Sequence changes in a nanobody against a Salinisphaera NUDIX hydrolase

The target is a NUDIX hydrolase from Salinisphaera.

Target sequence: MQPRFDAAFAIVLDRASRVLLCHRTDRDAWNLPGGGRAPGESPRKTLLREVAEETGLRVALARHVGRYRVPSQGVVVETWQCTVVGGNLRCSDEADRVGWFFHTALPATTLPRHVERVADALAGDPRVLRRTQ

Starting nanobody sequence: QVQLVESGGGLVQAGDSLRLSCAASGLTSRIYTLGWFRQAPGREREFVASISRGGETPYGTDSVKGRFAISRDNAKNTMYLQMNSLKPEDTAVYYCAASLSKRHPWDYIYWGQGTQVTVSS

The predicted pose of the binder on its target:
Amino acid sequence: MQPRFDAAFAIVLDRASRVLLCHRTDRDAWNLPGGGRAPGESPRKTLLREVAEETGLRVALARHVGRYRVPSQGVVVETWQCTVVGGNLRCSDEADRVGWFFHTALPATTLPRHVERVADALAGDPRVLRRTQ
Amino acid sequence: QVQLVESGGGLVQAGDSLRLSCAASGLTSRIYTLGWFRQAPGREREFVASISRGGETPYGTDSVKGRFAISRDNAKNTMYLQMNSLKPEDTAVYYCAASLSKRHPWDYIYWGQGTQVTVSS
Repeated sequence: MQPRFDAAFAIVLDRASRVLLCHRTDRDAWNLPGGGRAPGESPRKTLLREVAEETGLRVALARHVGRYRVPSQGVVVETWQCTVVGGNLRCSDEADRVGWFFHTALPATTLPRHVERVADALAGDPRVLRRTQ
Repeated sequence: QVQLVESGGGLVQAGDSLRLSCAASGLTSRIYTLGWFRQAPGREREFVASISRGGETPYGTDSVKGRFAISRDNAKNTMYLQMNSLKPEDTAVYYCAASLSKRHPWDYIYWGQGTQVTVSS
């Protein structure tokens, strides 16, 4: 049995170590590609599906960054570092802008919890983090 | 825009039941998830329960499982929280919240003003 999780988000890095972000259509905010688990999905399946739906990209999982509890939202979130293996970057119904950003220059409206997840991914710690956000 | 108004709070005795209502107005067709939260004095706001447009409760587990039940009437744009077997520790301001995102149904961006529930022993 897999550990319980409610959502998964991808730290997709390009060769220049820029991070892929999506601007949401429902609010003025940038966030990592990802979303909620469908019934029976592993974190891998959730990430592959959500990244493709939101951005058009196909990705491969490179490293498990961490497992995040978010009590204020009632969810447990998985975060993985990923690499692009195909597809063509595009907007979607829920992402009206997509872009690559250096971690030192993320948009000011990037969701704070997602900023922290990016920092965790790039800190160089090979261990899987367990955090409360 | 979406507006949310809670009602049904009040002062009750331990063991009593209470039903909270959350009426949504405005662009209600855009709401994907409605949720209940509560905040006791000196504590952080905590998730209670949520319900999707289709009636599913997909995210988070009710910290009051077995005692509280969430339901939704889409025709009336109203969500309910049936609270049974109330305890003094359930005393809090209860908030209704809405998420517009199918992809991030836990990301609530509209909030009501709250309704006070006080449970005396």

Every structure and outcome described here is a computational prediction, and none has been measured.

Step 1 makes K102→R/R103→H/W106→F in the nanobody's CDR3 loop, and the variant ranks about level with the start. R102 forms salt bridges with target E50 and E53 but sits near the like-charged target R49. H103 gives up arginine's salt bridges and hydrogen-bonds to target E50 and the G34 backbone. F106 keeps tryptophan's contacts with target Q73 and V75 while losing those with A7, F9, G35 and G36. Gains and losses may cancel, and the starting design remains the incumbent, the best so far and the basis for the next step.

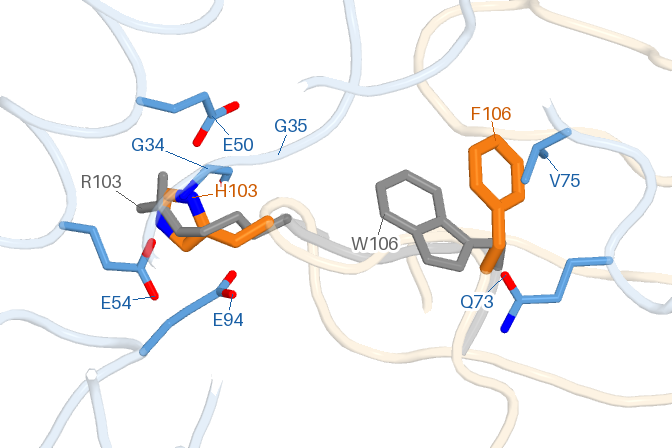
R103→H and W106→F near target G34, E50, E54, Q73, V75 and E94, with old side chains in gray, new ones in orange and target residues in blue. Dashes in these pictures mark polar contacts in a single prediction; the discussion ignores those that don't recur across predictions.

Step 2, R103→H/H104→Q, ranks better. Binder R103 forms salt bridges with a cluster of target glutamates, E50, E53, E54 and E94. The shorter histidine rests against the same cluster and hydrogen-bonds to E50, suggesting that a compact polar ring can serve here without arginine's full charge. Q104 stays against target F9 but loses the old contacts with R24 and N31. Nearby, binder S101 gains a hydrogen bond to target E94, and binder K102 a salt bridge with target D93. Either mutation could be responsible, and both are carried forward.

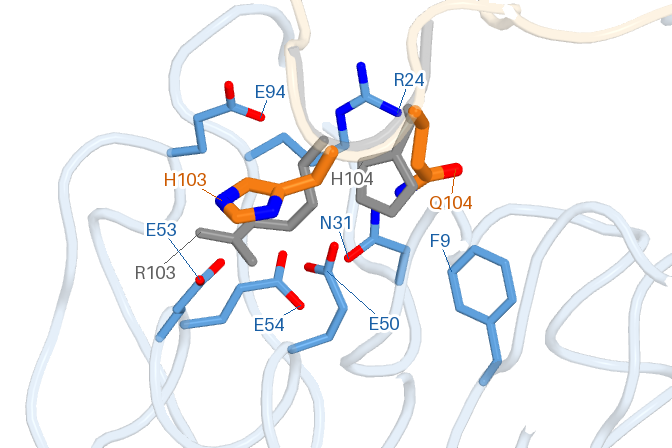
R103→H and H104→Q with target F9, R24, N31, E50, E53, E54 and E94.

Step 3 tries Y59→D/I109→L and leaves the ranking essentially unchanged. Binder Y59, in CDR2, only grazes the target, and aspartate finds no lasting contact there. In CDR3, I109 lies against target D26 and R27, while leucine keeps only R27. Neither side chain seems to contribute much at this stage, and the incumbent stays.

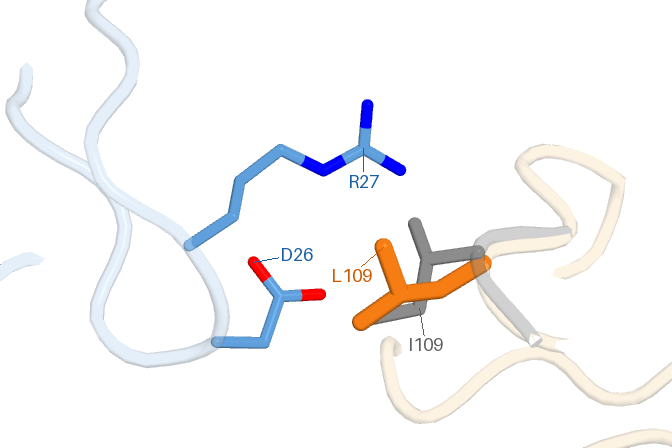
I109→L beside target D26 and R27.

Step 4, W106→N/D107→Q, ranks far worse. In the incumbent, W106 covers a largely nonpolar target patch that includes A7, F9 and V75, and D107 forms salt bridges with target R24 and R27. The variant cannot be placed reliably on the target, so its contacts are unknown. Removing an aromatic surface and a complementary charge together is a plausible cause.

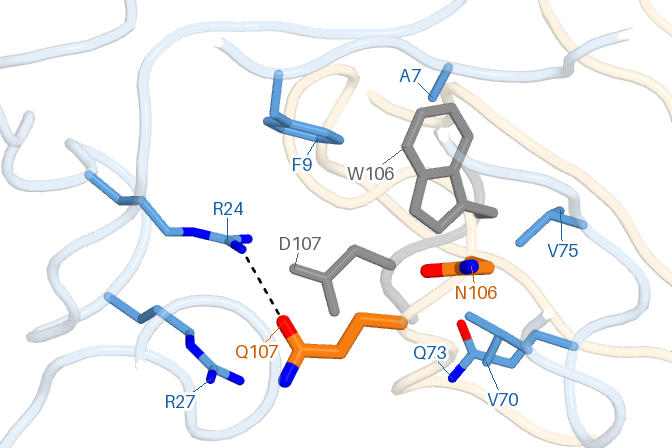
W106→N and D107→Q with target A7, F9, R24, R27, Q73 and V75.

With H103→Y/W106→H, step 5 comes out far behind in the prediction, and no dependable binding arrangement emerges. Tyrosine may be too long for the space that binder H103 fills among the target glutamates. Histidine at 106 offers a smaller, more polar ring to the target patch around V75. Either change, or both, could account for the loss.

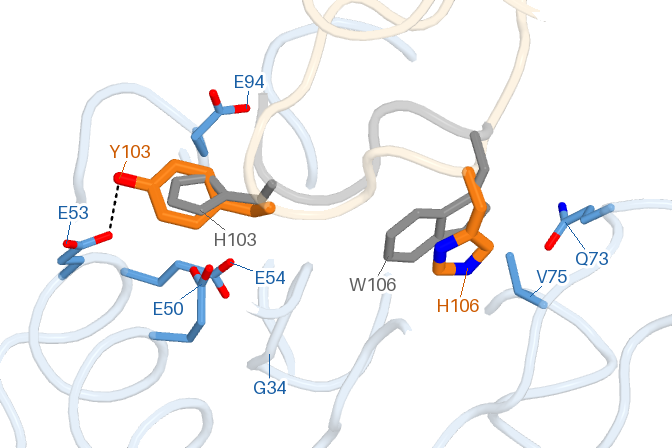
H103→Y and W106→H with target G34, E50, E53, E54, Q73, V75 and E94.

Step 6 introduces S101→R/H103→N and is predicted to destabilize the complex greatly. The incumbent's S101 hydrogen-bonds to target E94, and its H103 to target E50, but the variant's position is too uncertain to show what replaces those bonds. Arginine may be too bulky for the serine's place despite the acidic surroundings, and asparagine lacks the ring that histidine sets against the glutamates.

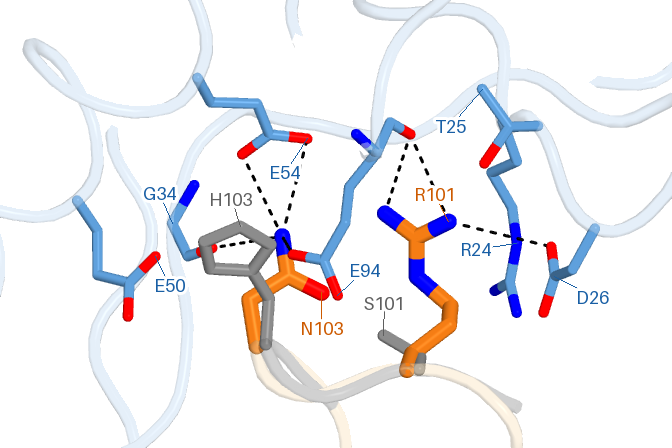
S101→R and H103→N with target R24, D26, G34, E50, E54 and E94.

Step 7, R30→K/S101→A, ranks worse. Binder R30, in CDR1, only brushes target T25, and lysine makes no consistent contact. Alanine at 101 removes the hydroxyl, and the hydrogen bond to target E94 goes with it. The neighboring K102 also loses its bonds to target D93 and E94. Although the mutations are not tested separately, this suggests that the serine helps hold this part of CDR3 in place.

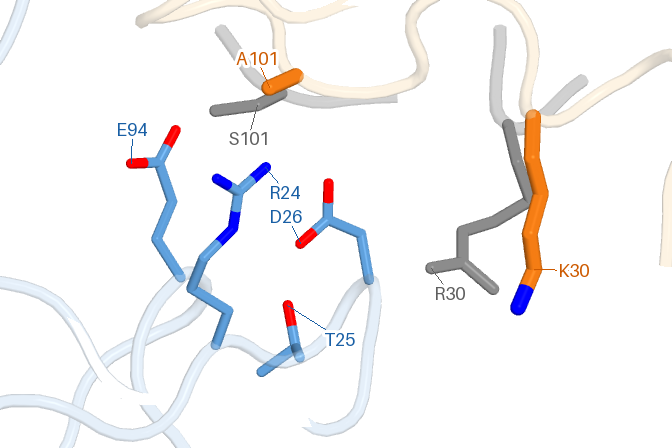
R30→K and S101→A with target R24, T25, D26 and E94.

In step 8, L100→F/H103→Y/D107→N ranks far worse and yields no trustworthy model of the complex. The mutations enlarge a leucine that touches target D26, put tyrosine among the target glutamates again, and neutralize the aspartate paired with target R24 and R27. Asparagine keeps roughly the shape of aspartate but cannot form its salt bridges, so both crowding and lost charge may contribute.

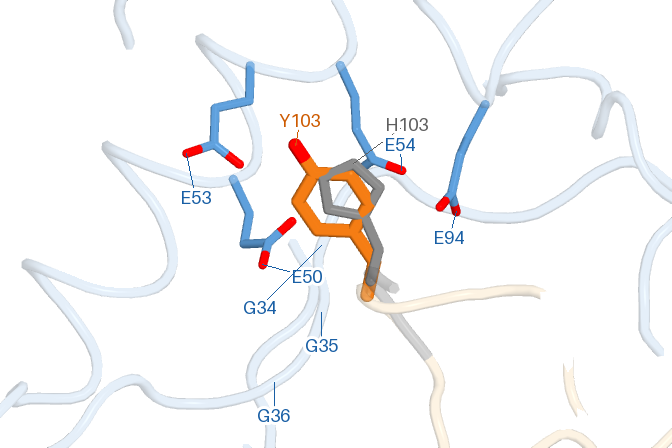
H103→Y, with the variant overlaid on the earlier design's pose, near target G34, G35, G36, E50, E53, E54 and E94.

Step 9 combines E56→D/K102→R/W106→F and comes out ahead in the prediction. Where binder K102 forms a salt bridge with target D93 alone, arginine's broad charged group also engages E53 and E94. F106 leaves target A7 and F9 and settles against D6, Q73 and V75. Binder H103 gains hydrogen bonds to target E54 and the G34 backbone while losing its backbone bond to G36, and the framework residue F47 regains contact with target Q73. D56, in CDR2, lies near the like-charged target D6, which offers no obvious benefit.

All three mutations enter the incumbent. R102, H103 and F106 also appear together in step 1 without a gain, so their value may depend on Q104 or D56 being present.

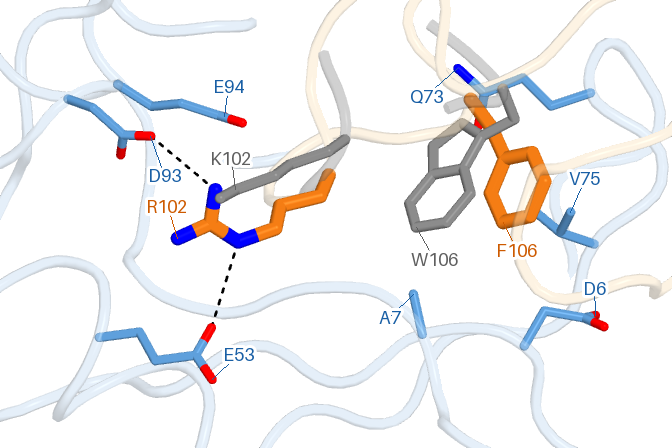
K102→R and W106→F with target D6, A7, E53, Q73, V75, D93 and E94.

Step 10, R102→Y/F106→L, is predicted to destabilize the complex severely. No credible bound structure results, so the explanation rests on what is removed. Tyrosine cannot reproduce the salt bridges from binder R102 to target E53, D93 and E94. Leucine is hydrophobic but lacks the flat ring that F106 presents to target Q73 and V75.

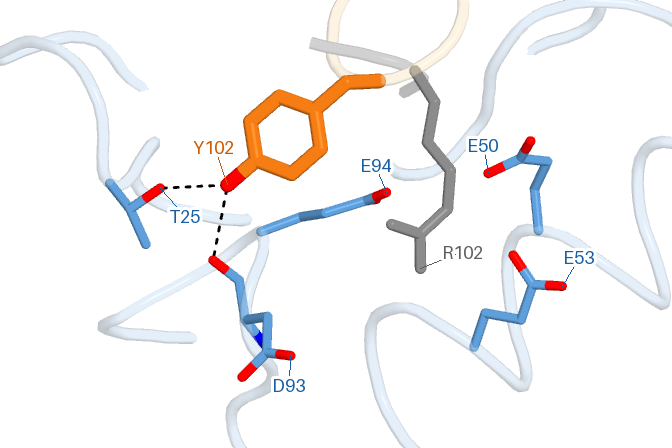
R102→Y with target T25, E50, E53, D93 and E94.

Step 11 makes S101→D/F106→W/I109→Y and falls far behind in the prediction, with the nanobody's placement unresolved. Earlier incumbents accommodate W106, so the other mutations are the likelier causes. Aspartate at 101 brings a negative charge to a position that hydrogen-bonds to the acidic target E94, and tyrosine at 109 adds bulk beside target D26.

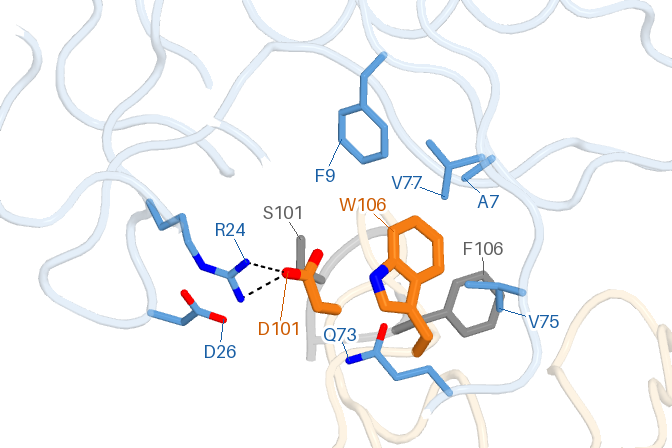
S101→D and F106→W with target A7, F9, R24, D26, Q73 and V75.

Step 12 restores two starting residues through H103→R/F106→W, and it ranks worse. R103 forms salt bridges with target E54 and E94 but lacks histidine's hydrogen bonds to E50 and the G34 backbone. W106 again reaches target A7 and F9. Between them, binder Q104 loses the contacts it has by now made with target R24, N31 and the L32 backbone. The larger pair may shift the loop, at a cost that the added salt bridges do not repay.

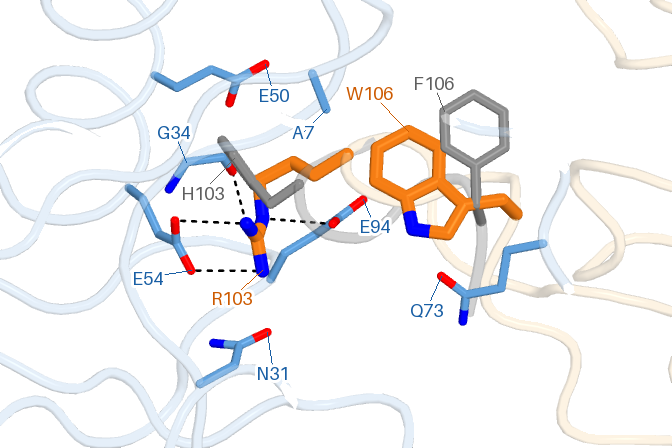
H103→R and F106→W with target A7, N31, G34, E50, E54, Q73 and E94.

For step 13, R102→Y/H103→N, the ranking is far worse. The nanobody shifts on the target, and Y102 touches target E94 with none of arginine's salt bridges. N103 still hydrogen-bonds to target E54 but loses G34, E50 and E53. Both positions keep their backbone bonds to target E94, which suggests that the acidic cluster needs well-matched side chains as well as a backbone anchor.

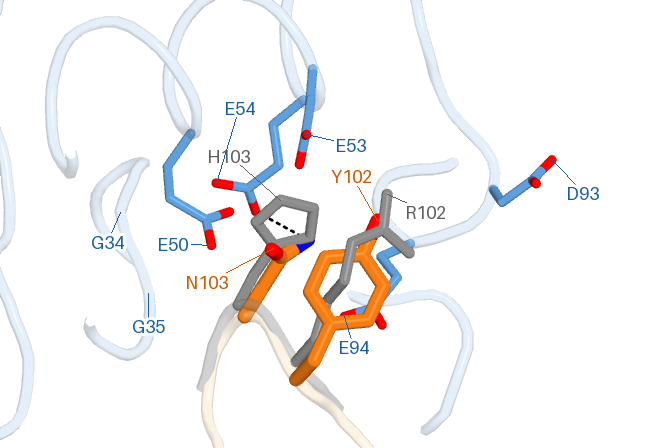
R102→Y and H103→N with target G34, E50, E53, E54, D93 and E94.

Step 14 changes CDR2 with S52→T/G54→S and is predicted to stabilize the complex. Binder position 52 has no persistent target contact before or after, and S54 loses the glycine's faint touch on target P39. Direct contacts therefore do not explain the gain. Binder P58 newly meets target V75, so the branched threonine or the loss of a flexible glycine may adjust the loop's shape. Both mutations are carried forward.

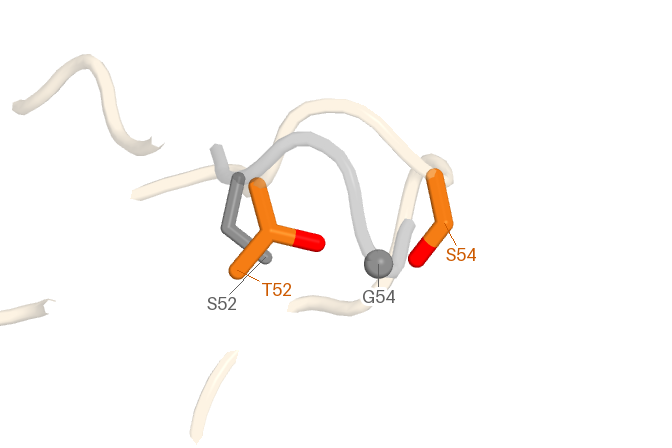
S52→T and G54→S, with no target residue near enough to be drawn.

Step 15, R30→Y/L100→F, comes out far behind in the prediction. Neither residue at binder position 30 holds a target contact. L100 only skims target E94, and phenylalanine does little more with D26 and E94. Elsewhere, binder D56 loses a salt bridge with target R37. The new rings may disturb the binder's loops, but the contacts do not account well for so large a drop.

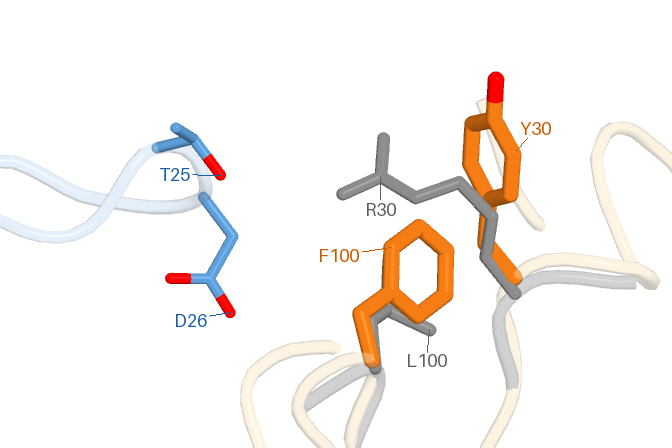
R30→Y and L100→F with target T25 and D26.

Step 16 tries T57→E/P105→K/D107→R, which ranks far worse and leaves the binding geometry undetermined. Arginine at 107 would face target R24 and R27 with a like charge in place of the aspartate's attraction. Lysine replaces a proline that rests on target G35 and probably stiffens CDR3. Binder T57 has a backbone hydrogen bond to target R4, so the effect of its side chain is harder to judge. The charge reversal is a likely cause, though it is not isolated.

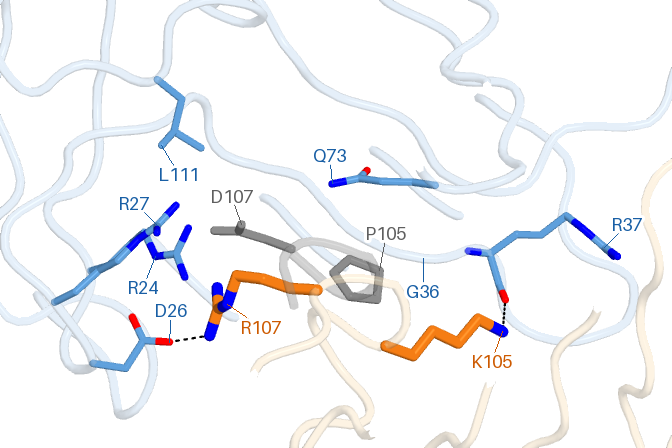
P105→K and D107→R with target R24, D26, R27, G36, R37, Q73 and L111.

The best design overall is the incumbent from step 14. It carries S52→T/G54→S/E56→D/K102→R/R103→H/H104→Q/W106→F, ranks far better than the start, and has a confidently predicted interface.

Final nanobody sequence: QVQLVESGGGLVQAGDSLRLSCAASGLTSRIYTLGWFRQAPGREREFVASITRSGDTPYGTDSVKGRFAISRDNAKNTMYLQMNSLKPEDTAVYYCAASLSRHQPFDYIYWGQGTQVTVSS

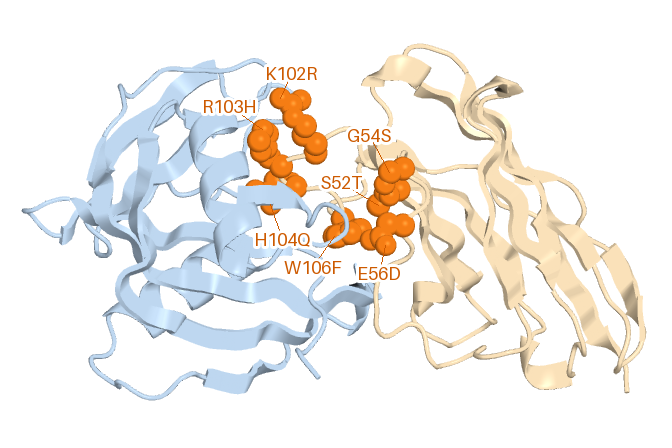
The whole final complex, with the target in pale blue, the binder in pale orange and side chains that differ from the start as orange spheres.

The predictions favor a binder whose CDR3 matches three neighboring parts of this target. At the acidic patch of target E50, E53, E54, D93 and E94, they favor a small hydrogen-bonding serine at binder 101, an arginine at 102 to form salt bridges, and a histidine at 103 for close packing and hydrogen bonds. Against target Q73 and V75 they favor a hydrophobic aromatic at binder 106, with phenylalanine in the best design and tryptophan also accommodated. Opposite target R24 and R27 they favor the negative charge of binder D107. Binder Q104 and P105 fill the space between these sites, while F47 and CDR2, with T52 and S54, give support at the edge.

The predictions disfavor variants that neutralize or reverse the charge at binder 107, put tyrosine at 102, tyrosine or asparagine at 103, or a polar or aliphatic residue at 106. Variants that replace S101 or put phenylalanine at 100 also fall behind. Because every step changes several residues at once, these preferences are inferred from combinations and are safest applied together.